Student: The target is the hemerythrin HHE cation binding domain-containing protein from Corynebacterium vitaeruminis.

Target sequence: MLEVMNPQYPADSLAAQLTDDHAAIDAPFHAVARGETFPEALDNLSSAVHDLRSHIYMEEEHLFPPLREAGMMMPVMVMIREHAQMWPLLDRIDQAIAAPSHDELPTLCQQVAGLLKDHNEKEEQILYSQADATVPAGAAAIIESILDTHVLPQGWVCQGLH

Starting minibinder: KKLSPEEIAKLAKALLDEFMDVYMEASPEEREWVKKEFEKIMKERKEKGLSPLEFLEKQAELVEKLKERVKKRKAQ

Predicted starting complex, target first:
């Protein structure tokens, strides 16, 4: 079966860059969810957990505020709540990567991948579609820098857990 | 009657669930309409300083209007 990529936006739009980051982050979770727990798969998963936390940081601190002000407050609050559902699972995954046995990891990654599938579809359809028209140039530059570096401030925790 | 901050938060959480269910079924035109209406509510909050309960009530009214619009469109 032929699968067709149909990007809605120019490749260097915020919407495309944000969506591409979702896809890159998702892949290691899917690999481990399928049972791939060899060392490279775990290294990729560890990086994806970090990149997911950075992606959430970027959204809650830089992407969501202008969207909230532009009439998207309720969809933003739903996404923040869903981030809070994921965050403890990410903590458990980090712990399980460091553990002597990795038996728990496929189940944990199945849980995260399931949450991400529905979460990412809603974000991409509802919020990312508004980003290029709504986000001021200064915030856009910051978002693009974080997507490139995956910086995560020490001690930052998603807003829904406060 | 007075509601505690905890009771208001619980109602707001339930409203988010209700909103998301209908928003996913809404057309692009209905989504743009509700976006503009939420902008008006946010402006009113800034200008009048709506209480948490008043703000919640206006959001709930708007969600009900969205539900009616979606229901009416689908019944056609």

Tutor: Every structure and outcome here is a computed prediction, with nothing measured in a lab.

Student: True or false: changing the binder's Leu15 to Ala and Phe19 to Pro strengthens binding.

Tutor: False; predicted binding gets weaker. Both original residues sit in helix 1 against the target's Met74, and Phe19 also meets Pro75. The mutant has no reliable docked position. Lost hydrophobic surface and a helix-disrupting proline are both plausible causes.

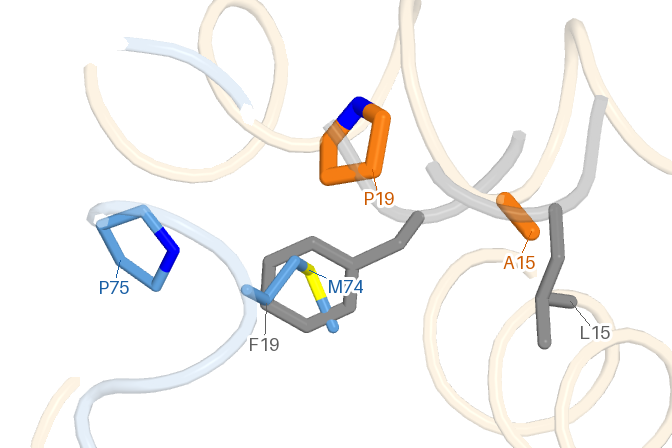
Leu15 to Ala and Phe19 to Pro beside Met74 and Pro75, with old side chains gray, new ones orange and target residues blue. Each close-up shows one of several predicted models, with close polar atoms joined by dashes; a bond that most other predictions lack is treated as absent in the text.

Student: Is Leu15 to Val with Glu39 to Asp a gain, a loss or neutral?

Tutor: Neutral, as modelled. The shorter side chains lose steady contact with the target's Met74 and Ala70, respectively, while binder Met20 picks up Pro75. Neither lost contact seems essential, so the start remains the working design.

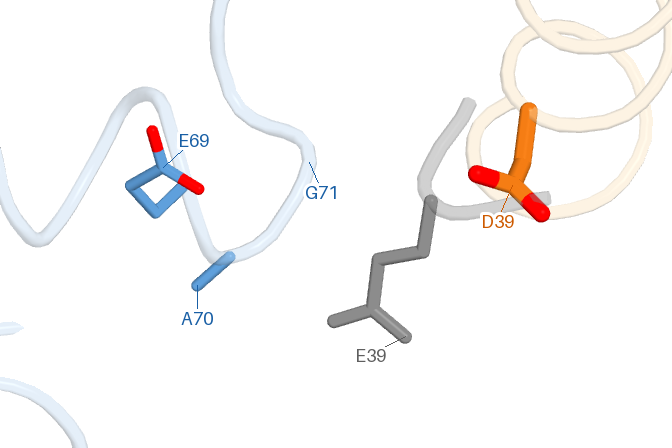
Glu39 to Asp near the target's Glu69, Ala70 and Gly71.

Student: What is your best estimate for Asp17 to Glu: does it strengthen, weaken or preserve binding?

Tutor: Weakens, by this estimate. Asp17, in helix 1, forms a salt bridge with the target's Arg81. Glutamate keeps the charge, yet the mutant cannot be placed with confidence. Its extra carbon may spoil the pairing's geometry.

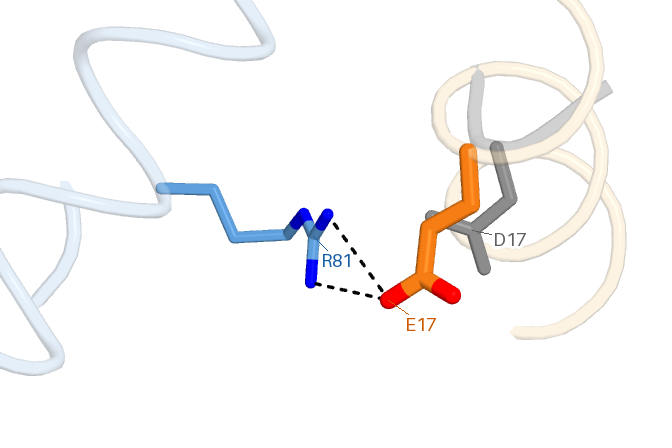
Asp17 to Glu beside the target's Arg81.

Student: True or false: Leu16 to Tyr with Met24 to Ala improves binding.

Tutor: False; predicted binding is far weaker. Leu16 nestles among the target's Met74, Met77 and Val78, while Met24 rests on Lys122. No dependable complex emerges. Tyrosine may crowd its site, or alanine may leave a gap; the pair cannot tell us which.

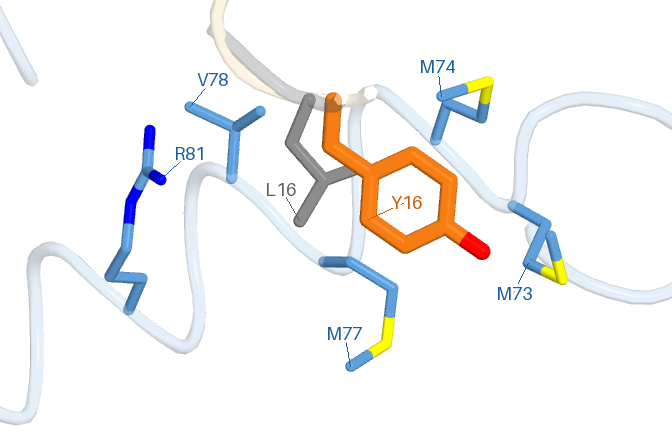
Leu16 to Tyr, laid onto the earlier design's pose, near the target's Met74, Met77 and Val78.

Student: How would you label Leu15 to Glu?

Tutor: A predicted loss, with the docking left uncertain. Since valine was tolerated despite losing contact with the target's Met74, the likelier problem is putting a charge beside that greasy side chain.

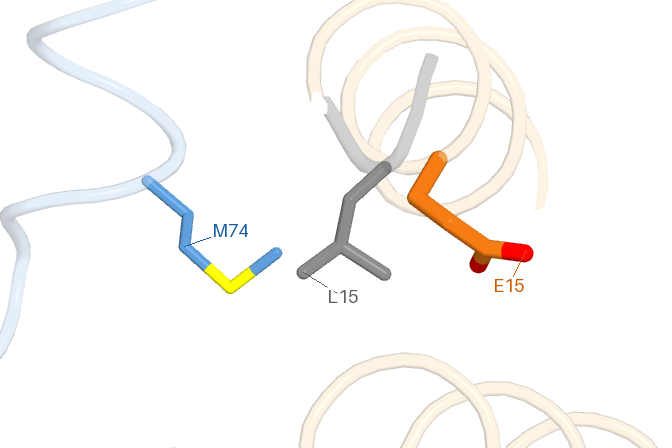
Leu15 to Glu beside the target's Met74.

Student: And your estimate for Met20 to Val?

Tutor: It weakens predicted binding. Met20 reaches from helix 1 to the target's Val78, Lys122 and Ile126, and the mutant finds no convincing fit. Valine is probably too short to span them, and its branching is less suited to a helix.

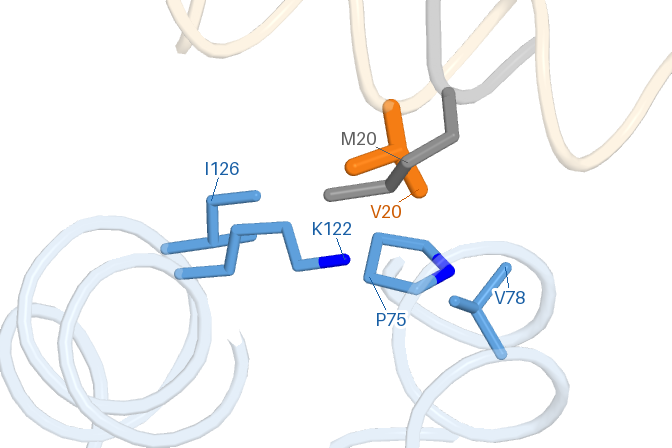
Met20 to Val among the target's Pro75, Val78, Lys122 and Ile126.

Student: True or false: Leu16 to Ala with Glu39 to Gln strengthens binding.

Tutor: True, predicted binding improves, and this becomes the working design. Ala16 keeps the target's Met74 but gives up Met77 and Val78; Gln39, in helix 2, still lies against Ala70. Binder Met20 gains Pro75, and Tyr23 gains Met72. A smaller residue may let helix 1 settle, or removing a negative charge near the target's Glu69 may help, but neither mutation is isolated.

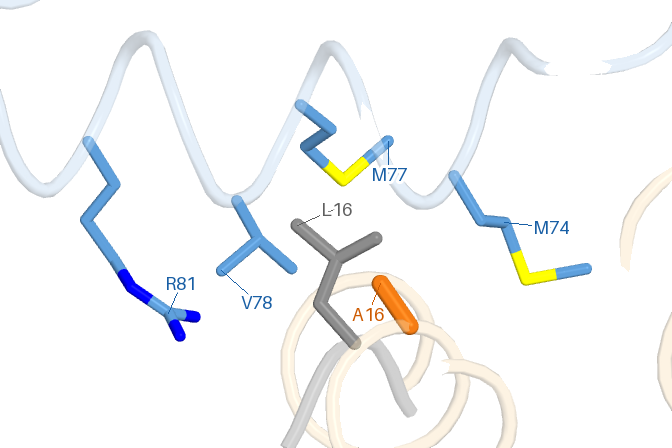
Leu16 to Ala near the target's Met74, Met77 and Val78.

Student: Gain, loss or neutral for Lys35 to Phe?

Tutor: A computed loss. From helix 2, both side chains touch the target's Met72 and Gln130, but only lysine can hydrogen bond to Gln130. Losing that bond may be the cost, though binder Tyr23 also slips off Met72, and Gln39 off Ala70.

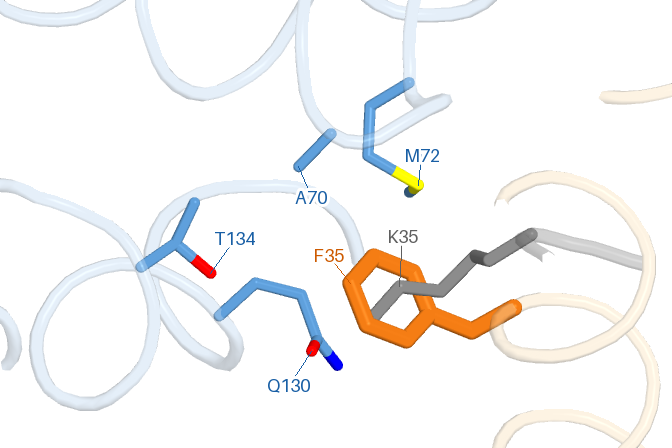
Lys35 to Phe beside the target's Met72 and Gln130.

Student: Would Phe38 to Met strengthen, weaken or preserve binding?

Tutor: It strengthens binding greatly, by this estimate, so we carry it forward. This helix 2 position keeps the target's Gly71 and trades Met74 for Met73, while binder Gln39 gains a hydrogen bond to the backbone of Glu69. Flexible methionine may mould itself to this surface better than phenylalanine does.

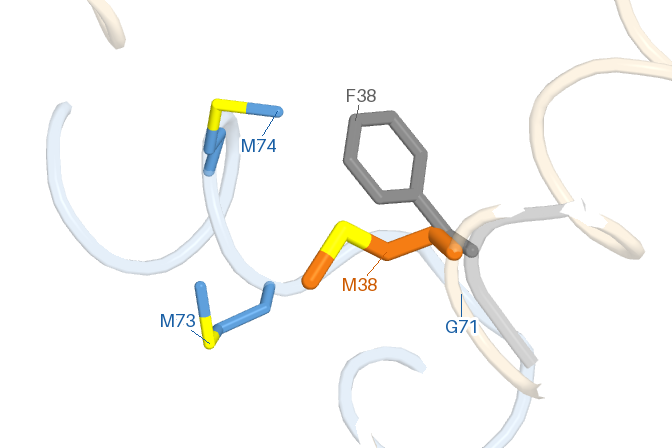
Phe38 to Met by the target's Gly71, Met73 and Met74.

Student: True or false: Arg31 to Tyr with Gln59 to Asn tightens binding.

Tutor: False; modelled binding gets much weaker. Arg31, in helix 2, only grazes the target's Gln125, and tyrosine's contacts are similarly faint. In helix 3, Asn59 actually meets the target's Met74 more firmly than Gln59 did. But binder Phe19 loses Pro75, Met38 loses Met73, and Tyr23 loses a hydrogen bond to Gln130. The damage may be indirect, and could come from either mutation.

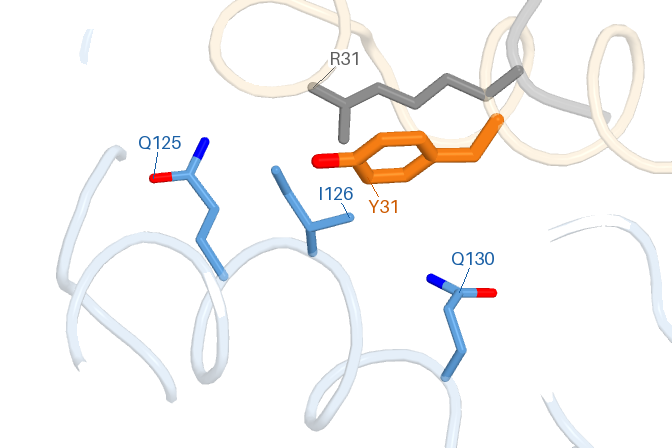
Arg31 to Tyr near the target's Gln125, Ile126 and Gln130.

Student: Which label fits Tyr23 to Phe?

Tutor: Neutral, in the prediction, so the working design stands. The ring, on helix 1, still lies against the target's Met72 and Ile126. Removing the hydroxyl ends the hydrogen bond to Gln130, which therefore seems dispensable from this position.

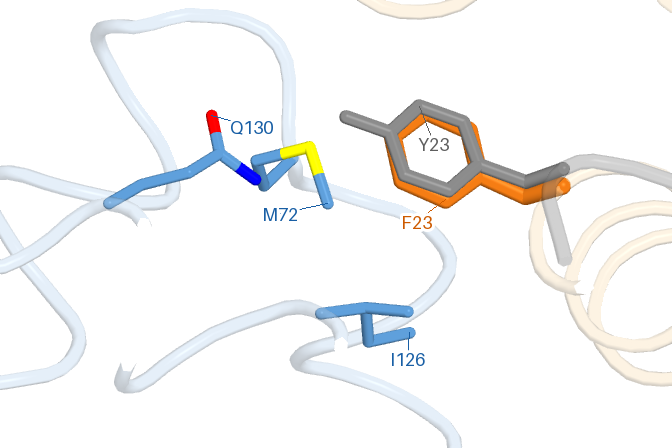
Tyr23 to Phe among the target's Met72, Ile126 and Gln130.

Student: What do you expect from Leu15 to Phe with Asp17 to Ser?

Tutor: Weaker binding, by this estimate. Phe15 merely brushes the target's Met74, and Ser17 replaces the salt bridge to Arg81 with a hydrogen bond. Looser packing or the missing charge attraction could each contribute.

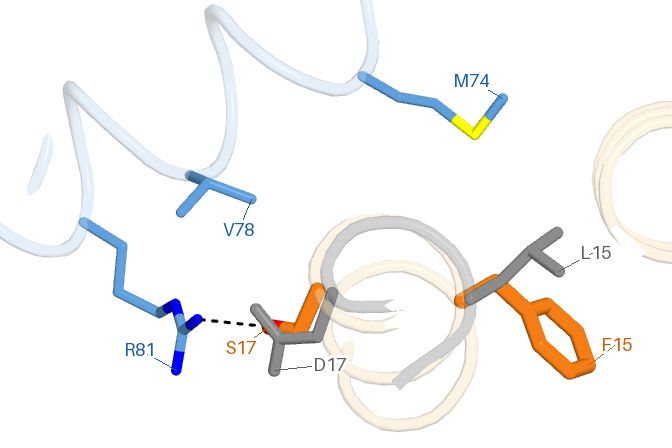
Leu15 to Phe and Asp17 to Ser near the target's Met74 and Arg81.

Student: True or false: Tyr23 to Met strengthens binding.

Tutor: True, predicted binding improves, giving a new working design. Met23 keeps the target's Met72 and Ile126 without bonding to Gln130. Nearby, binder Met24 gains Glu121 and Lys122, and Arg31 gains Ile126, although Gln39 loses its bond to Glu69. As phenylalanine changed little, replacing the rigid ring probably helps by letting the neighbours close in.

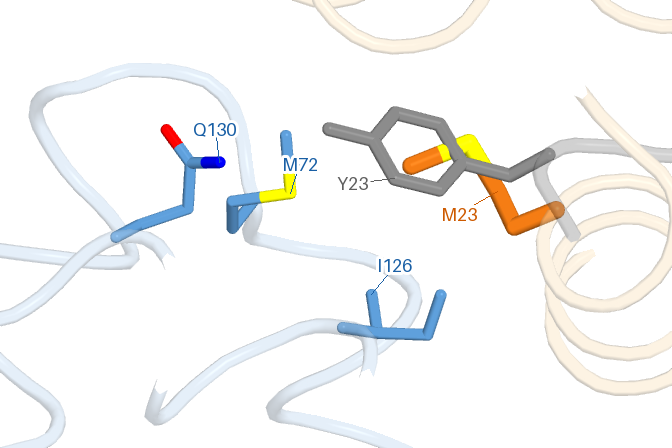
Tyr23 to Met among the target's Met72, Ile126 and Gln130.

Student: Is Met38 to Tyr a gain, a loss or neutral?

Tutor: Neutral by prediction, and Met38 stays. Tyrosine holds the target's Gly71 and Met73 and adds Met74. So a ring can fit here, and reaching Met73, which Phe38 did not, may matter more than flexibility.

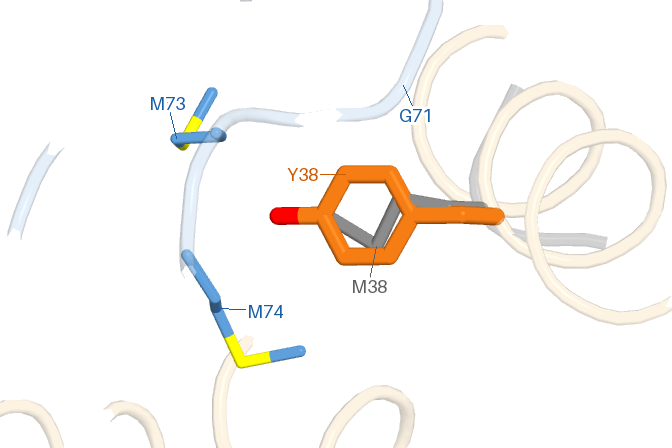
Met38 to Tyr by the target's Gly71, Met73 and Met74.

Student: Your best estimate for Met24 to Lys?

Tutor: It weakens computed binding. Met24 spreads across the target's Glu121, Lys122, Gln125 and Ile126. Lysine retains only Lys122 and a backbone hydrogen bond to Gln125, and binder Arg31 loses Ile126. Reduced packing, with a positive charge beside the target's lysine, probably explains it.

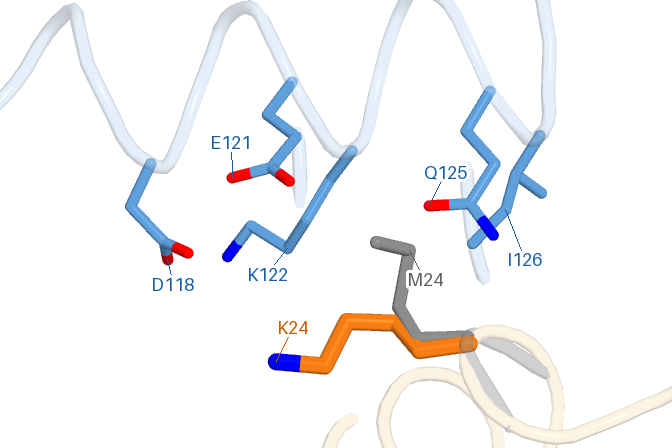
Met24 to Lys near the target's Glu121, Lys122, Gln125 and Ile126.

Student: True or false: Ala16 to Glu with Asp17 to Met improves binding.

Tutor: False; predicted binding is essentially unchanged, and neither is kept. Glu16 maintains the contacts Ala16 now makes with the target's Met74 and Met77, and adds a salt bridge to Arg81. Asp17 only skims Val78 in the working design, and Met17 is similarly peripheral. The new bridge may be offset by binder Leu15 losing Met74 and Met24 losing Glu121.

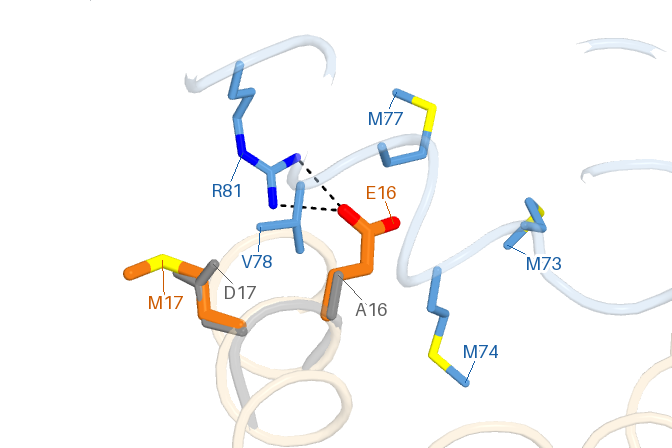
Ala16 to Glu and Asp17 to Met near the target's Met74, Met77, Val78 and Arg81.

Student: How would you label Leu15 to Tyr?

Tutor: Neutral, as predicted, so Leu15 stays. Tyrosine makes only glancing contact with the target's Met74, while binder Lys35 gains Ala70 and Gly71. As with valine, close packing here appears optional.

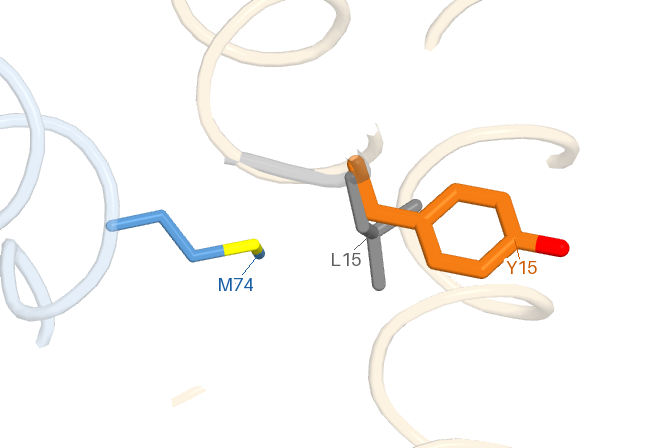
Leu15 to Tyr beside the target's Met74.

Student: Which design comes out best overall?

Tutor: The one carrying Leu16 to Ala, Tyr23 to Met, Phe38 to Met and Glu39 to Gln. It is predicted to bind far better than the start, with a confidently modelled interface.

Final sequence: KKLSPEEIAKLAKALADEFMDVMMEASPEEREWVKKEMQKIMKERKEKGLSPLEFLEKQAELVEKLKERVKKRKAQ

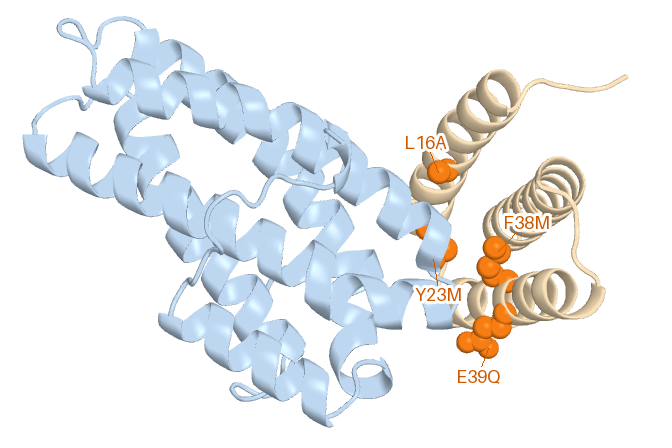
The whole final complex, with the target pale blue, the binder pale orange and side chains that differ from the start as orange spheres.

Student: What does this target want from a binder?

Tutor: The predictions favor hydrophobic, often flexible side chains over its methionine-rich surface. On binder helix 1, Phe19 covers the target's Met74 and Pro75, while methionines at 20, 23 and 24 gather around Ile126 and reach Met72, Val78 and Lys122. On helix 2, they favor Met or Tyr at 38 against Gly71 and Met73, and Lys35 bonding to Gln130. Ala16 and Gln39 are favored as a pair. From helix 3, Phe55 and Val63 rest on the target's Met73 and Met74, though neither was varied.

The predictions disfavor Glu at binder position 15, Val at 20, Lys at 24, Phe at 35 and, in the starting design, Glu at 17. Pro19, Tyr16 with Ala24, Tyr31 with Asn59, and Phe15 with Ser17 also warrant caution, but each appeared only in a double mutant, so individual blame remains uncertain.